# Mutations in a minibinder against a Pseudoalteromonas outer membrane beta-barrel protein

The target was the outer membrane protein beta-barrel domain-containing protein from Pseudoalteromonas.

Target sequence: MKTVTKLGALLLGLYSFSSQADILHVNGYYQGVGIGSTQIDVYESDSIQFTTLYGRFGYQFSRYFALEGRVGFGLNDESTPLNGIVYTQNPQDGSLTSEPIQSQIDSSLDLQTSIFVKANYPISSRADVFLFGGYGRNKLSYNEGDLRNLAESIIDTDSDVNTSLITEQNYDEGGVTYGTGIDYRLSQRWQISAEYQYFDTDEGDIYALNLSVNYRF

Starting minibinder sequence: QRPGYPRIYINFDAYKKAKNPNFKKAILNQALILTAIANDEDITLEELKKEYEKRIEEVRKLLQ

This is the structural model for those sequences.
Amino acid sequence: MKTVTKLGALLLGLYSFSSQADILHVNGYYQGVGIGSTQIDVYESDSIQFTTLYGRFGYQFSRYFALEGRVGFGLNDESTPLNGIVYTQNPQDGSLTSEPIQSQIDSSLDLQTSIFVKANYPISSRADVFLFGGYGRNKLSYNEGDLRNLAESIIDTDSDVNTSLITEQNYDEGGVTYGTGIDYRLSQRWQISAEYQYFDTDEGDIYALNLSVNYRF
Amino acid sequence: QRPGYPRIYINFDAYKKAKNPNFKKAILNQALILTAIANDEDITLEELKKEYEKRIEEVRKLLQ
Repeated sequence: MKTVTKLGALLLGLYSFSSQADILHVNGYYQGVGIGSTQIDVYESDSIQFTTLYGRFGYQFSRYFALEGRVGFGLNDESTPLNGIVYTQNPQDGSLTSEPIQSQIDSSLDLQTSIFVKANYPISSRADVFLFGGYGRNKLSYNEGDLRNLAESIIDTDSDVNTSLITEQNYDEGGVTYGTGIDYRLSQRWQISAEYQYFDTDEGDIYALNLSVNYRF
Repeated sequence: QRPGYPRIYINFDAYKKAKNPNFKKAILNQALILTAIANDEDITLEELKKEYEKRIEEVRKLLQ
């Protein structure tokens, strides 16, 4: 190849792949397994991040459209430090002293589910771009850490610490989910996918980058 | 509740900074629970949540 512009060769390649894309799709069931990165912005400039493992199950009911469901969960926990101040009021004169305290929120992504319609458009013989939209839910746990030990460090008493207040807190964050990505055919039946997924929930925004390997029956 | 013992108040500055509503609730719950434990209070979590704004205002007055 002479040093012709790399752009020209790329454009010819893309054109060739696009002309073959329509015959590569097969109606029917498919399934897949993937890994993702789910991000929840808990502060303006800070987030918590979970690596996820998920399954995909779907039916392509036309060349362009499929219905898909997903079930997944987080593989890691996140710990977010909390900085605060303990104020101690002197019972004799009402004066305050203060000292710093550090605690944490331990977070886990217990379940991530979605159901959506997916629309595919061929861009080459092996590649589609796609959009999807539907409903998704994230079940989260925000645990308060070791409150018994922290409370005991603040007070100097022999009395039993009342732990009846310490409970696990579970949160469902459900809402509209949608996204976009690329499917790439490895063979007649095997595909890989990369996508960006957004969850627009009443309790906040959740973002995911997902990769998967899929099998078409 | 214990005469002659120090009264303890706890505030996490992260509560005002938190963006996610459920994460804010988790921070609030921790502050309330830890305060109730530190003061040896006989109170339920539901009762404690109802008193949150009152307790925050008490701290603000003491800090003026």

All structures and binding outcomes described here were predicted by computation, and none was measured in an experiment.

## Variant 1: Y5R and L62R

Compared with the starting design, which served as the first reference, the binder carrying Y5R and L62R showed essentially no change in predicted affinity. Binder Tyr5, in a loop, only grazed target Pro91, and arginine did the same. In helix 3, binder Leu62 rested against target Leu96, and Arg62 kept that contact, plausibly because the hydrocarbon stem of arginine can stand in for a leucine. Neither mutation was kept.

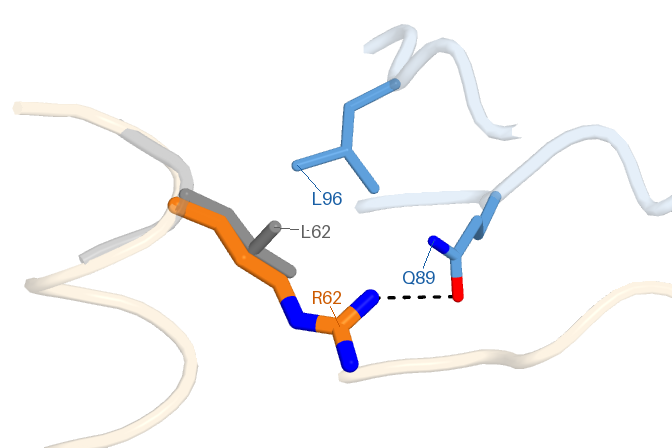
L62R near target Gln89 and Leu96, with the old side chain in gray, the new one in orange and the target residues in blue. Only one of the repeated predictions is pictured each time, with dashes for its possible hydrogen bonds; the text counts only contacts that most of the models share.

## Variant 2: N20D

Per the model, N20D probably did not alter affinity for the target. Binder Asn20, in the loop leading into helix 2, lay against target Val42. Aspartate is nearly the same size, but it placed a negative charge close to target Glu173. Any repulsion was apparently too mild to matter, and the reference stayed as it was.

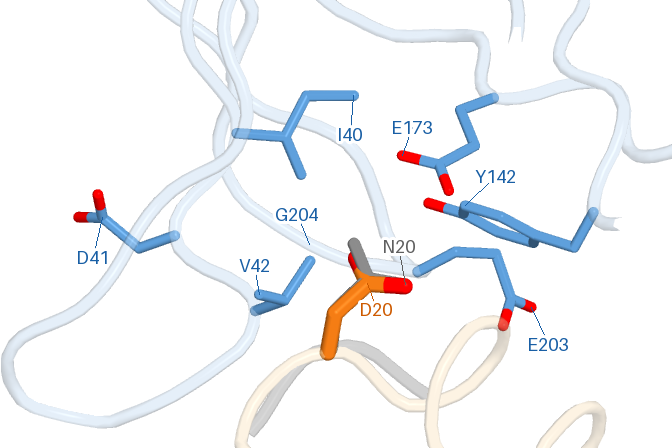
N20D, with target residues including Val42, Tyr142, Glu173 and Glu203.

## Variant 3: I56M

The I56M variant gave a predicted affinity gain. Neither isoleucine nor methionine at this helix 3 position made a lasting contact with the target, and the differences appeared elsewhere. Binder Ile37 picked up a contact with target Leu147 and a backbone hydrogen bond to target Ser159, and binder Asp40 also bonded to that serine. Binder Ile8 lost touch with target Ile154.

The more flexible methionine may have changed how the binder's helices settled together, although no direct contact explains the gain. I56M was carried forward in the new reference.

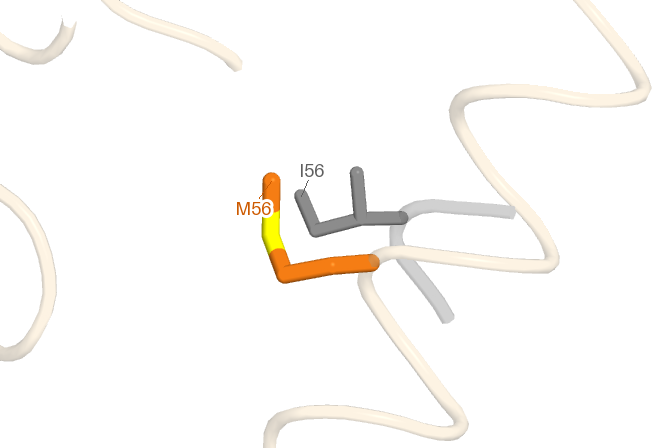
I56M, with no target residue close enough to be drawn.

## Variant 4: A14L and N22Y

Relative to the reference, the binder carrying A14L and N22Y showed a loss of predicted affinity. In helix 1, binder Leu14 kept the alanine's contact with target Tyr43 and also reached target Leu82. Near the start of helix 2, binder Asn22 had sat against target Tyr142 and Tyr171 while hydrogen bonding to target Glu173. Tyr22 still touched both rings and reached target Glu203, but the hydrogen bond was gone.

Binder Lys17 also left target Tyr43, and binder Ile37 lost its contacts with target Leu147 and Ser159. The added bulk seems not to have made up for what it displaced, but the two mutations could not be judged separately. Both were dropped.

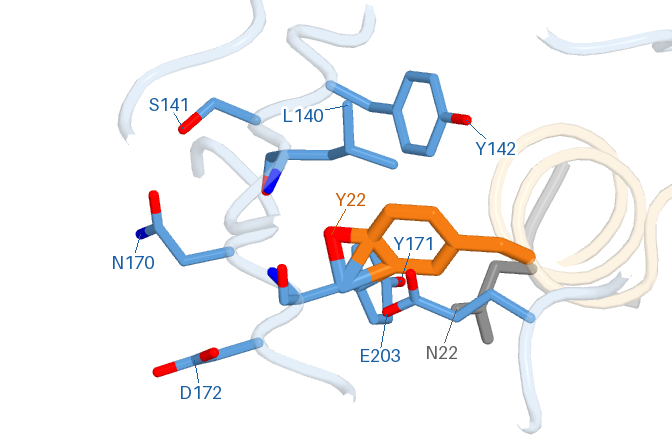
N22Y, with target residues including Tyr142, Tyr171 and Glu203.

## Variant 5: L34P and A38G

According to the model, L34P together with A38G probably lowered affinity by a large margin. Both positions lay in helix 2, where binder Leu34 had nestled among target Leu147, Leu150 and Ala151, and binder Ala38 had touched target Ile155. The variant could not be placed on the target with confidence, so its contacts were unknown.

Proline lacks the backbone NH needed for helical hydrogen bonding, and glycine makes a helix easier to unwind. Damage to helix 2 from either or both was therefore a reasonable explanation. The reference was unchanged.

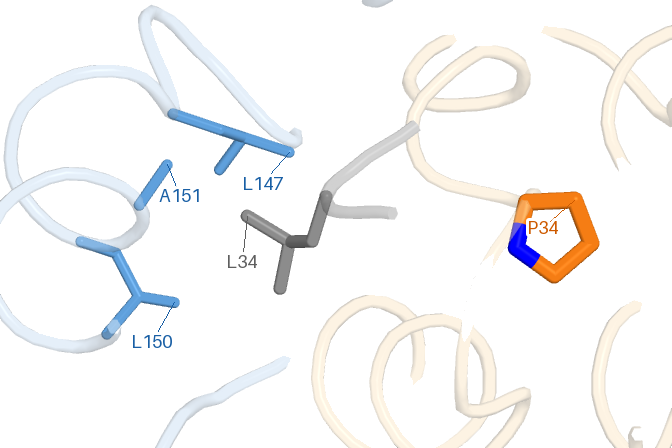
L34P laid onto the earlier design's pose, beside target Leu147, Leu150 and Ala151.

## Variant 6: L34V

The L34V variant came out about level with the reference in predicted affinity. Although shorter than leucine, binder Val34 touched the same target residues, Leu147, Leu150 and Ala151. Elsewhere, binder Gln30 gained a hydrogen bond to the backbone of target Glu144, while binder Ile10 lost contact with target Val86. This nonpolar patch on a target helix appeared to accept either aliphatic side chain. The reference kept its leucine.

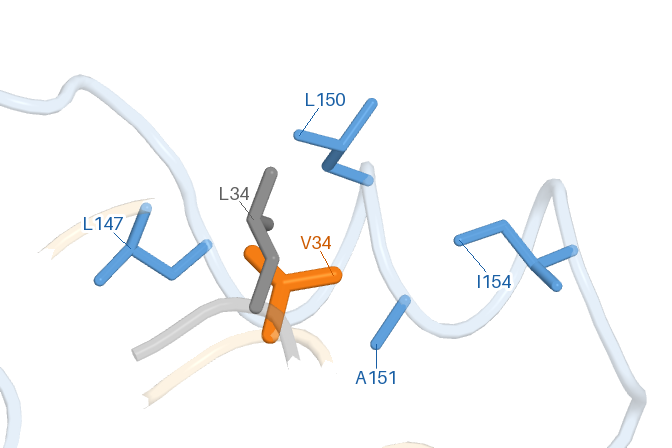
L34V among target Leu147, Leu150, Ala151 and Ile154.

## Variant 7: I43V

Next to the reference, the binder carrying I43V showed no real change in computed affinity. Binder Ile43, in the loop after helix 2, had no consistent partner on the target, and valine only brushed target Leu165. Binder Ile37 traded target Leu147 for Ile166, and the hydrogen bonds from binder Ile37 and Asp40 to target Ser159 disappeared.

Those bonds had arrived with I56M, so losing them at no evident cost suggested that they were not the whole reason for its gain. I43V was not retained.

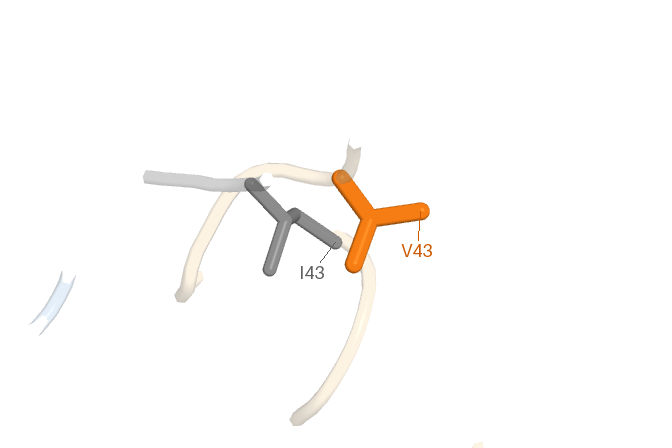
I43V, with no target residue near enough to appear.

## Variant 8: F23Q and I33F

The model indicated that F23Q with I33F probably lowered affinity. Binder Phe23, in helix 2, had been surrounded by target Val42, Tyr43, Thr80, Ile105 and Tyr142. Gln23 retained only Val42 and Tyr142, adding a hydrogen bond to the latter, and nearby binder Asn20 lost its hold on target Val42.

Farther along the helix, binder Phe33 kept the isoleucine's contacts with target Leu147 and Ile166 and added Leu165. Removing an aromatic ring from a largely hydrophobic site seemed the likelier cause of the loss, though neither mutation was tested alone. Both were set aside.

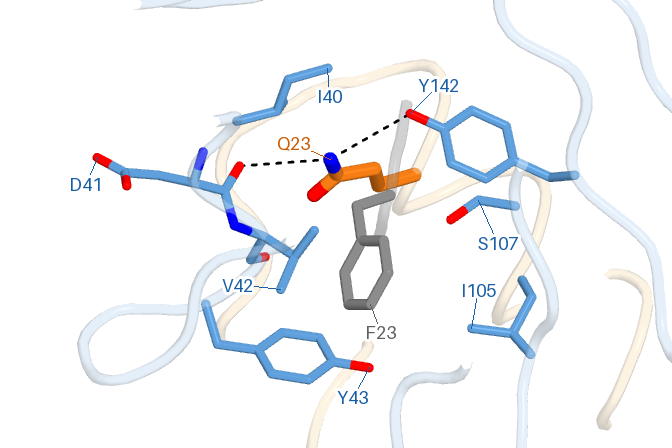
F23Q, with target residues including Val42, Tyr43, Ile105 and Tyr142.

## Variant 9: L34V and E58Y

Combining L34V with E58Y produced a predicted affinity gain. Binder Val34 again preserved the leucine's contacts. In helix 3, binder Glu58 had made no stable contact, whereas Tyr58 formed a hydrogen bond with target Gln89. Binder Ile8 also regained target Ile154, binder Gln30 bonded to the backbone of target Glu144, and the backbone hydrogen bond of binder Ile37 moved from target Ser159 to Thr157.

Since L34V alone had been neutral against the same reference, the gain most likely came from E58Y, whose long, rigid side chain could carry a hydroxyl out to the glutamine. Both mutations joined I56M in the new reference.

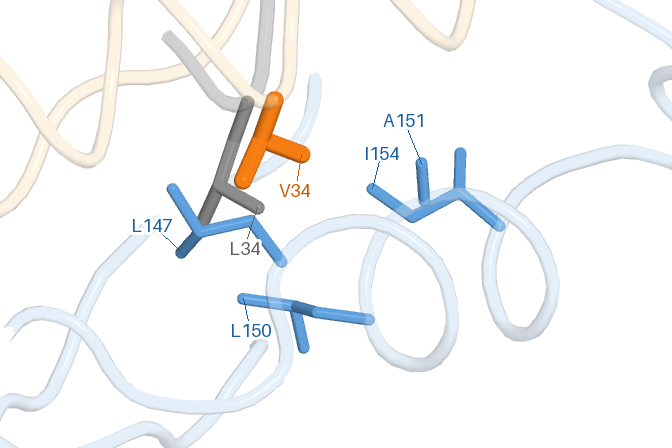
L34V beside target Leu147, Leu150, Ala151 and Ile154.

## Variant 10: N11D and N29Q

Against this reference, the binder carrying N11D and N29Q showed a large loss of predicted affinity. Asn11, in the binder's strand, had paired backbone to backbone with target Ile85. Asp11 instead lay against target Leu82, Asn83 and Gly84 and bonded to the backbone of Asn83. In helix 2, binder Asn29 had only skimmed target Glu144, while Gln29 touched target Leu147.

Binder Pro6, Ile8 and Tyr9 lost their respective contacts with target Ile155, Ile154 and Tyr87. That pattern suggested that the strand had slipped out of position, although the blame could not be assigned to N11D alone. Neither mutation was kept.

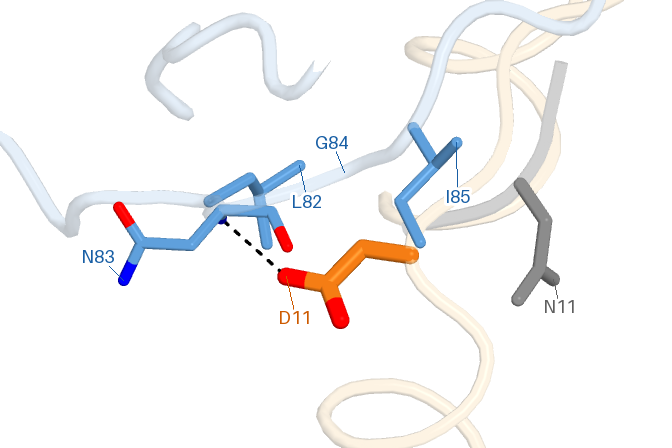
N11D alongside target Leu82, Asn83, Gly84 and Ile85.

## Variant 11: Y58F

Per the model, Y58F probably reduced affinity for the target. Binder Phe58 still touched target Gln89, but without a hydroxyl it could not make the tyrosine's hydrogen bond. A new contact between binder Asn29 and target Glu144 did not compensate. This supported the idea that the polar tip of Tyr58 contributed something the ring alone could not, and the tyrosine stayed.

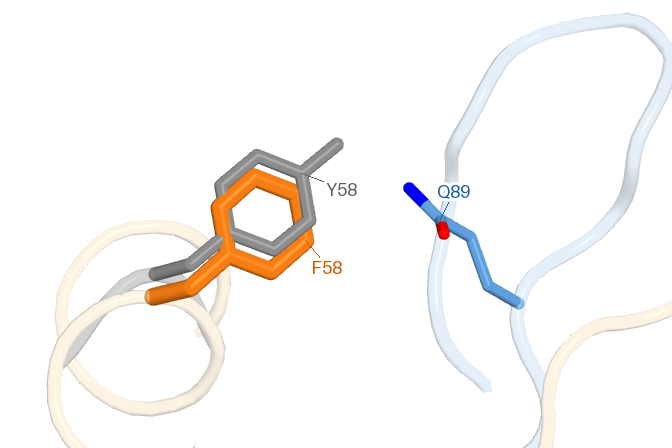
Y58F next to target Gln89.

## Variant 12: Y9F

The Y9F variant registered a predicted affinity loss. Tyr9, in the binder's strand, had paired with the backbone of target Tyr87, leaned against that residue and hydrogen bonded to target Gln89. Phe9 preserved the interactions with Tyr87 but lost the bond to Gln89.

Binder Lys19 and Asn29 gained contacts with target Glu44 and Glu144, respectively, without closing the gap. Target Gln89 thus appeared to favor a hydroxyl at both binder positions 9 and 58. Y9F was discarded.

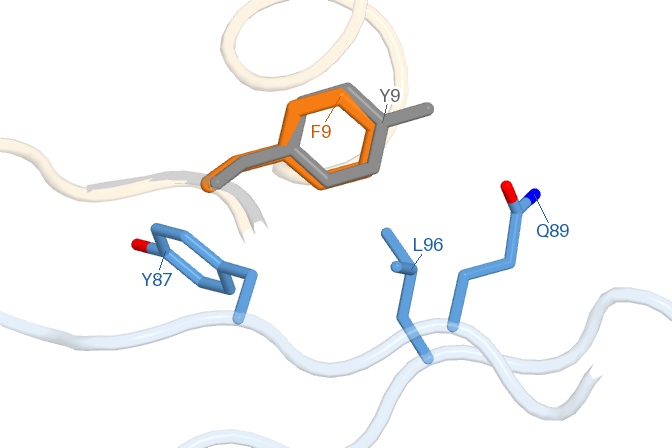
Y9F with target Tyr87, Gln89 and Leu96.

## Variant 13: Y9D

In comparison to the reference, the binder carrying Y9D showed a steep loss of modelled affinity. Binder Asp9 kept the backbone pairing with target Tyr87 but gave up both the side-chain packing there and the hydrogen bond to target Gln89. Binder Pro6 also came away from target Ile155.

The drop was larger than with phenylalanine, which suggested that the ring mattered in addition to the hydroxyl. Aspartate's charge and poor fit to beta structure may have added to the cost. Tyr9 was retained.

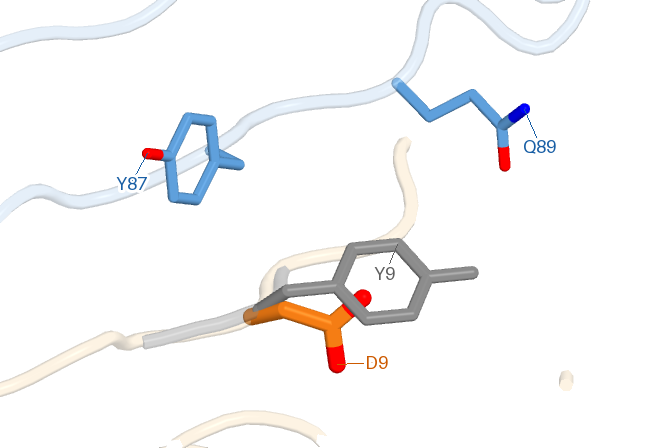
Y9D with target Tyr87 and Gln89.

## Variant 14: I37V

By the model's estimate, I37V probably lowered affinity sharply. Binder Ile37, late in helix 2, had contacted target Leu147, Arg148 and Ala151 and made a backbone hydrogen bond to target Thr157. Val37 reached only Ala151. The effects extended to binder Pro6, Ile8 and Tyr9, which lost their respective links to target Ile155, Thr88 and Gln89.

Valine is just one carbon smaller than isoleucine, and a similar trim had been harmless at position 34. Here the extra reach seemed necessary to seat the binder against the target helix. The mutation was not kept.

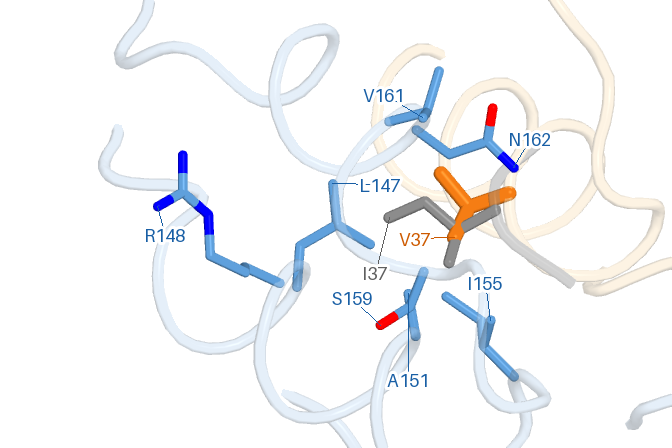
I37V, with target residues including Leu147, Arg148, Ala151 and Val161.

## Variant 15: I8A

The I8A variant brought a large predicted affinity loss. From the binder's strand, Ile8 had bridged Thr88 on a target strand and Ile154 on a target helix. Ala8 touched neither and met target Ile155 instead, while binder Ile10 took up the contact with Ile154.

Binder Asn22 also lost target Tyr142, and binder Ile37 lost its bond to target Thr157. A methyl group was presumably too small to fill the space between the target's strand and helix. Ile8 remained in the reference.

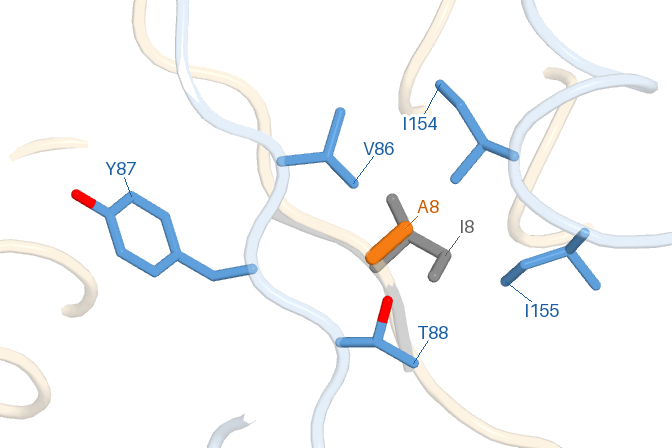
I8A near target Val86, Tyr87, Thr88, Ile154 and Ile155.

## Variant 16: N22R and Y58F

Compared with the reference, the binder carrying N22R and Y58F showed a large drop in computed affinity. Binder Arg22 replaced the asparagine's hydrogen bond with salt bridges to target Glu173 and Glu203, and it kept target Tyr171 but lost Tyr142. Binder Phe58 had no persistent target contact, and binder Tyr9 also lost its bond to target Gln89. Binder Pro6 and Ile8 shed contacts as well.

Y58F alone had cost less, so N22R probably added to the damage, at least in this pairing. Fitting in the long arginine may have shifted the binder enough to outweigh the favorable charges. Both mutations were dropped.

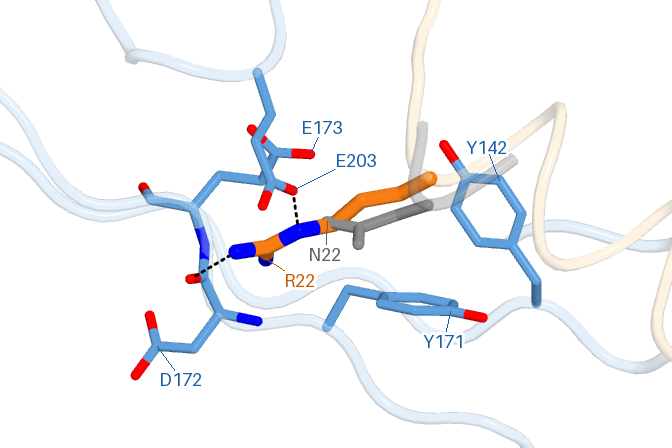
N22R with target Tyr142, Tyr171, Asp172, Glu173 and Glu203.

## Variant 17: Q1G and N20D

According to the model, Q1G with N20D probably left affinity unchanged. The binder's first residue had no regular contact with the target as either glutamine or glycine. Binder Asp20 kept the asparagine's backbone pairing and packing with target Val42, but exchanged a hydrogen bond to target Glu173 for a close approach of like charges. As in variant 2, this was tolerated, perhaps because the side chain here contributed little. The reference was left as it was.

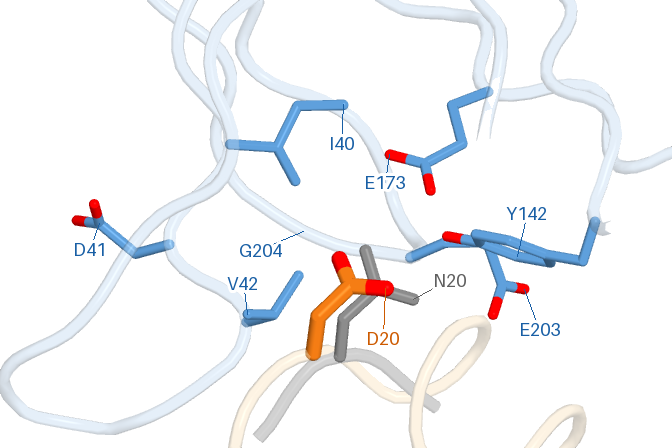
N20D, with target residues including Asp41, Val42, Glu173 and Glu203.

## The final design and what the predictions favor

The best design overall was variant 9, which carried L34V, I56M and E58Y. Its predicted affinity was far better than that of the start, and its interface was modelled with confidence.

Final sequence: QRPGYPRIYINFDAYKKAKNPNFKKAILNQALIVTAIANDEDITLEELKKEYEKRMEYVRKLLQ

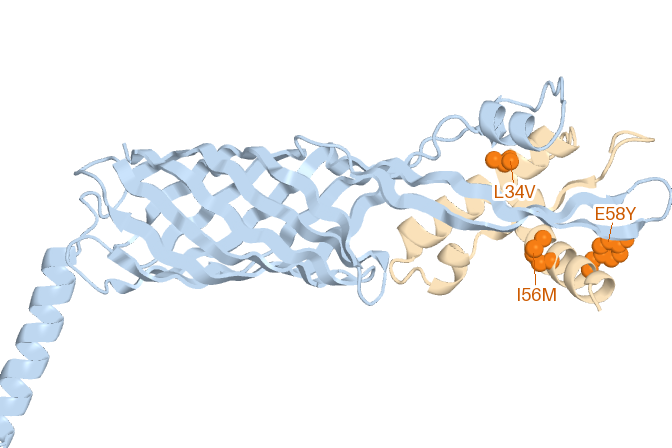
The whole final complex, with the target in pale blue, the binder in pale orange and the side chains that differ from the start as orange spheres.

The predictions favored a binder strand paired with the target backbone at Ile85, Tyr87 and Gln89. Along that strand, they preferred a sizeable hydrophobic residue such as isoleucine at position 8 and tyrosine at 9. A further tyrosine at binder position 58 gave target Gln89 another hydrogen bond, and methionine at 56 was favored without any steady target contact.

On binder helix 2, the best design had isoleucine at 37 and an aliphatic residue at 34, where leucine and valine served about equally, facing the target helix around Leu147 and Ala151. It also kept binder Phe23 in the hydrophobic site by target Tyr43 and Ile105, and a compact, polar binder Asn22 by target Glu173, though the evidence for these two came only from paired mutations.

The predictions argued against shrinking binder residues 8 or 37, removing the hydroxyl at 9 or 58, or replacing the ring at 9 with aspartate. With less certainty about the individual mutations, they also disfavored aspartate at 11, bulky residues at 22, a polar residue at 23, and proline or glycine within helix 2.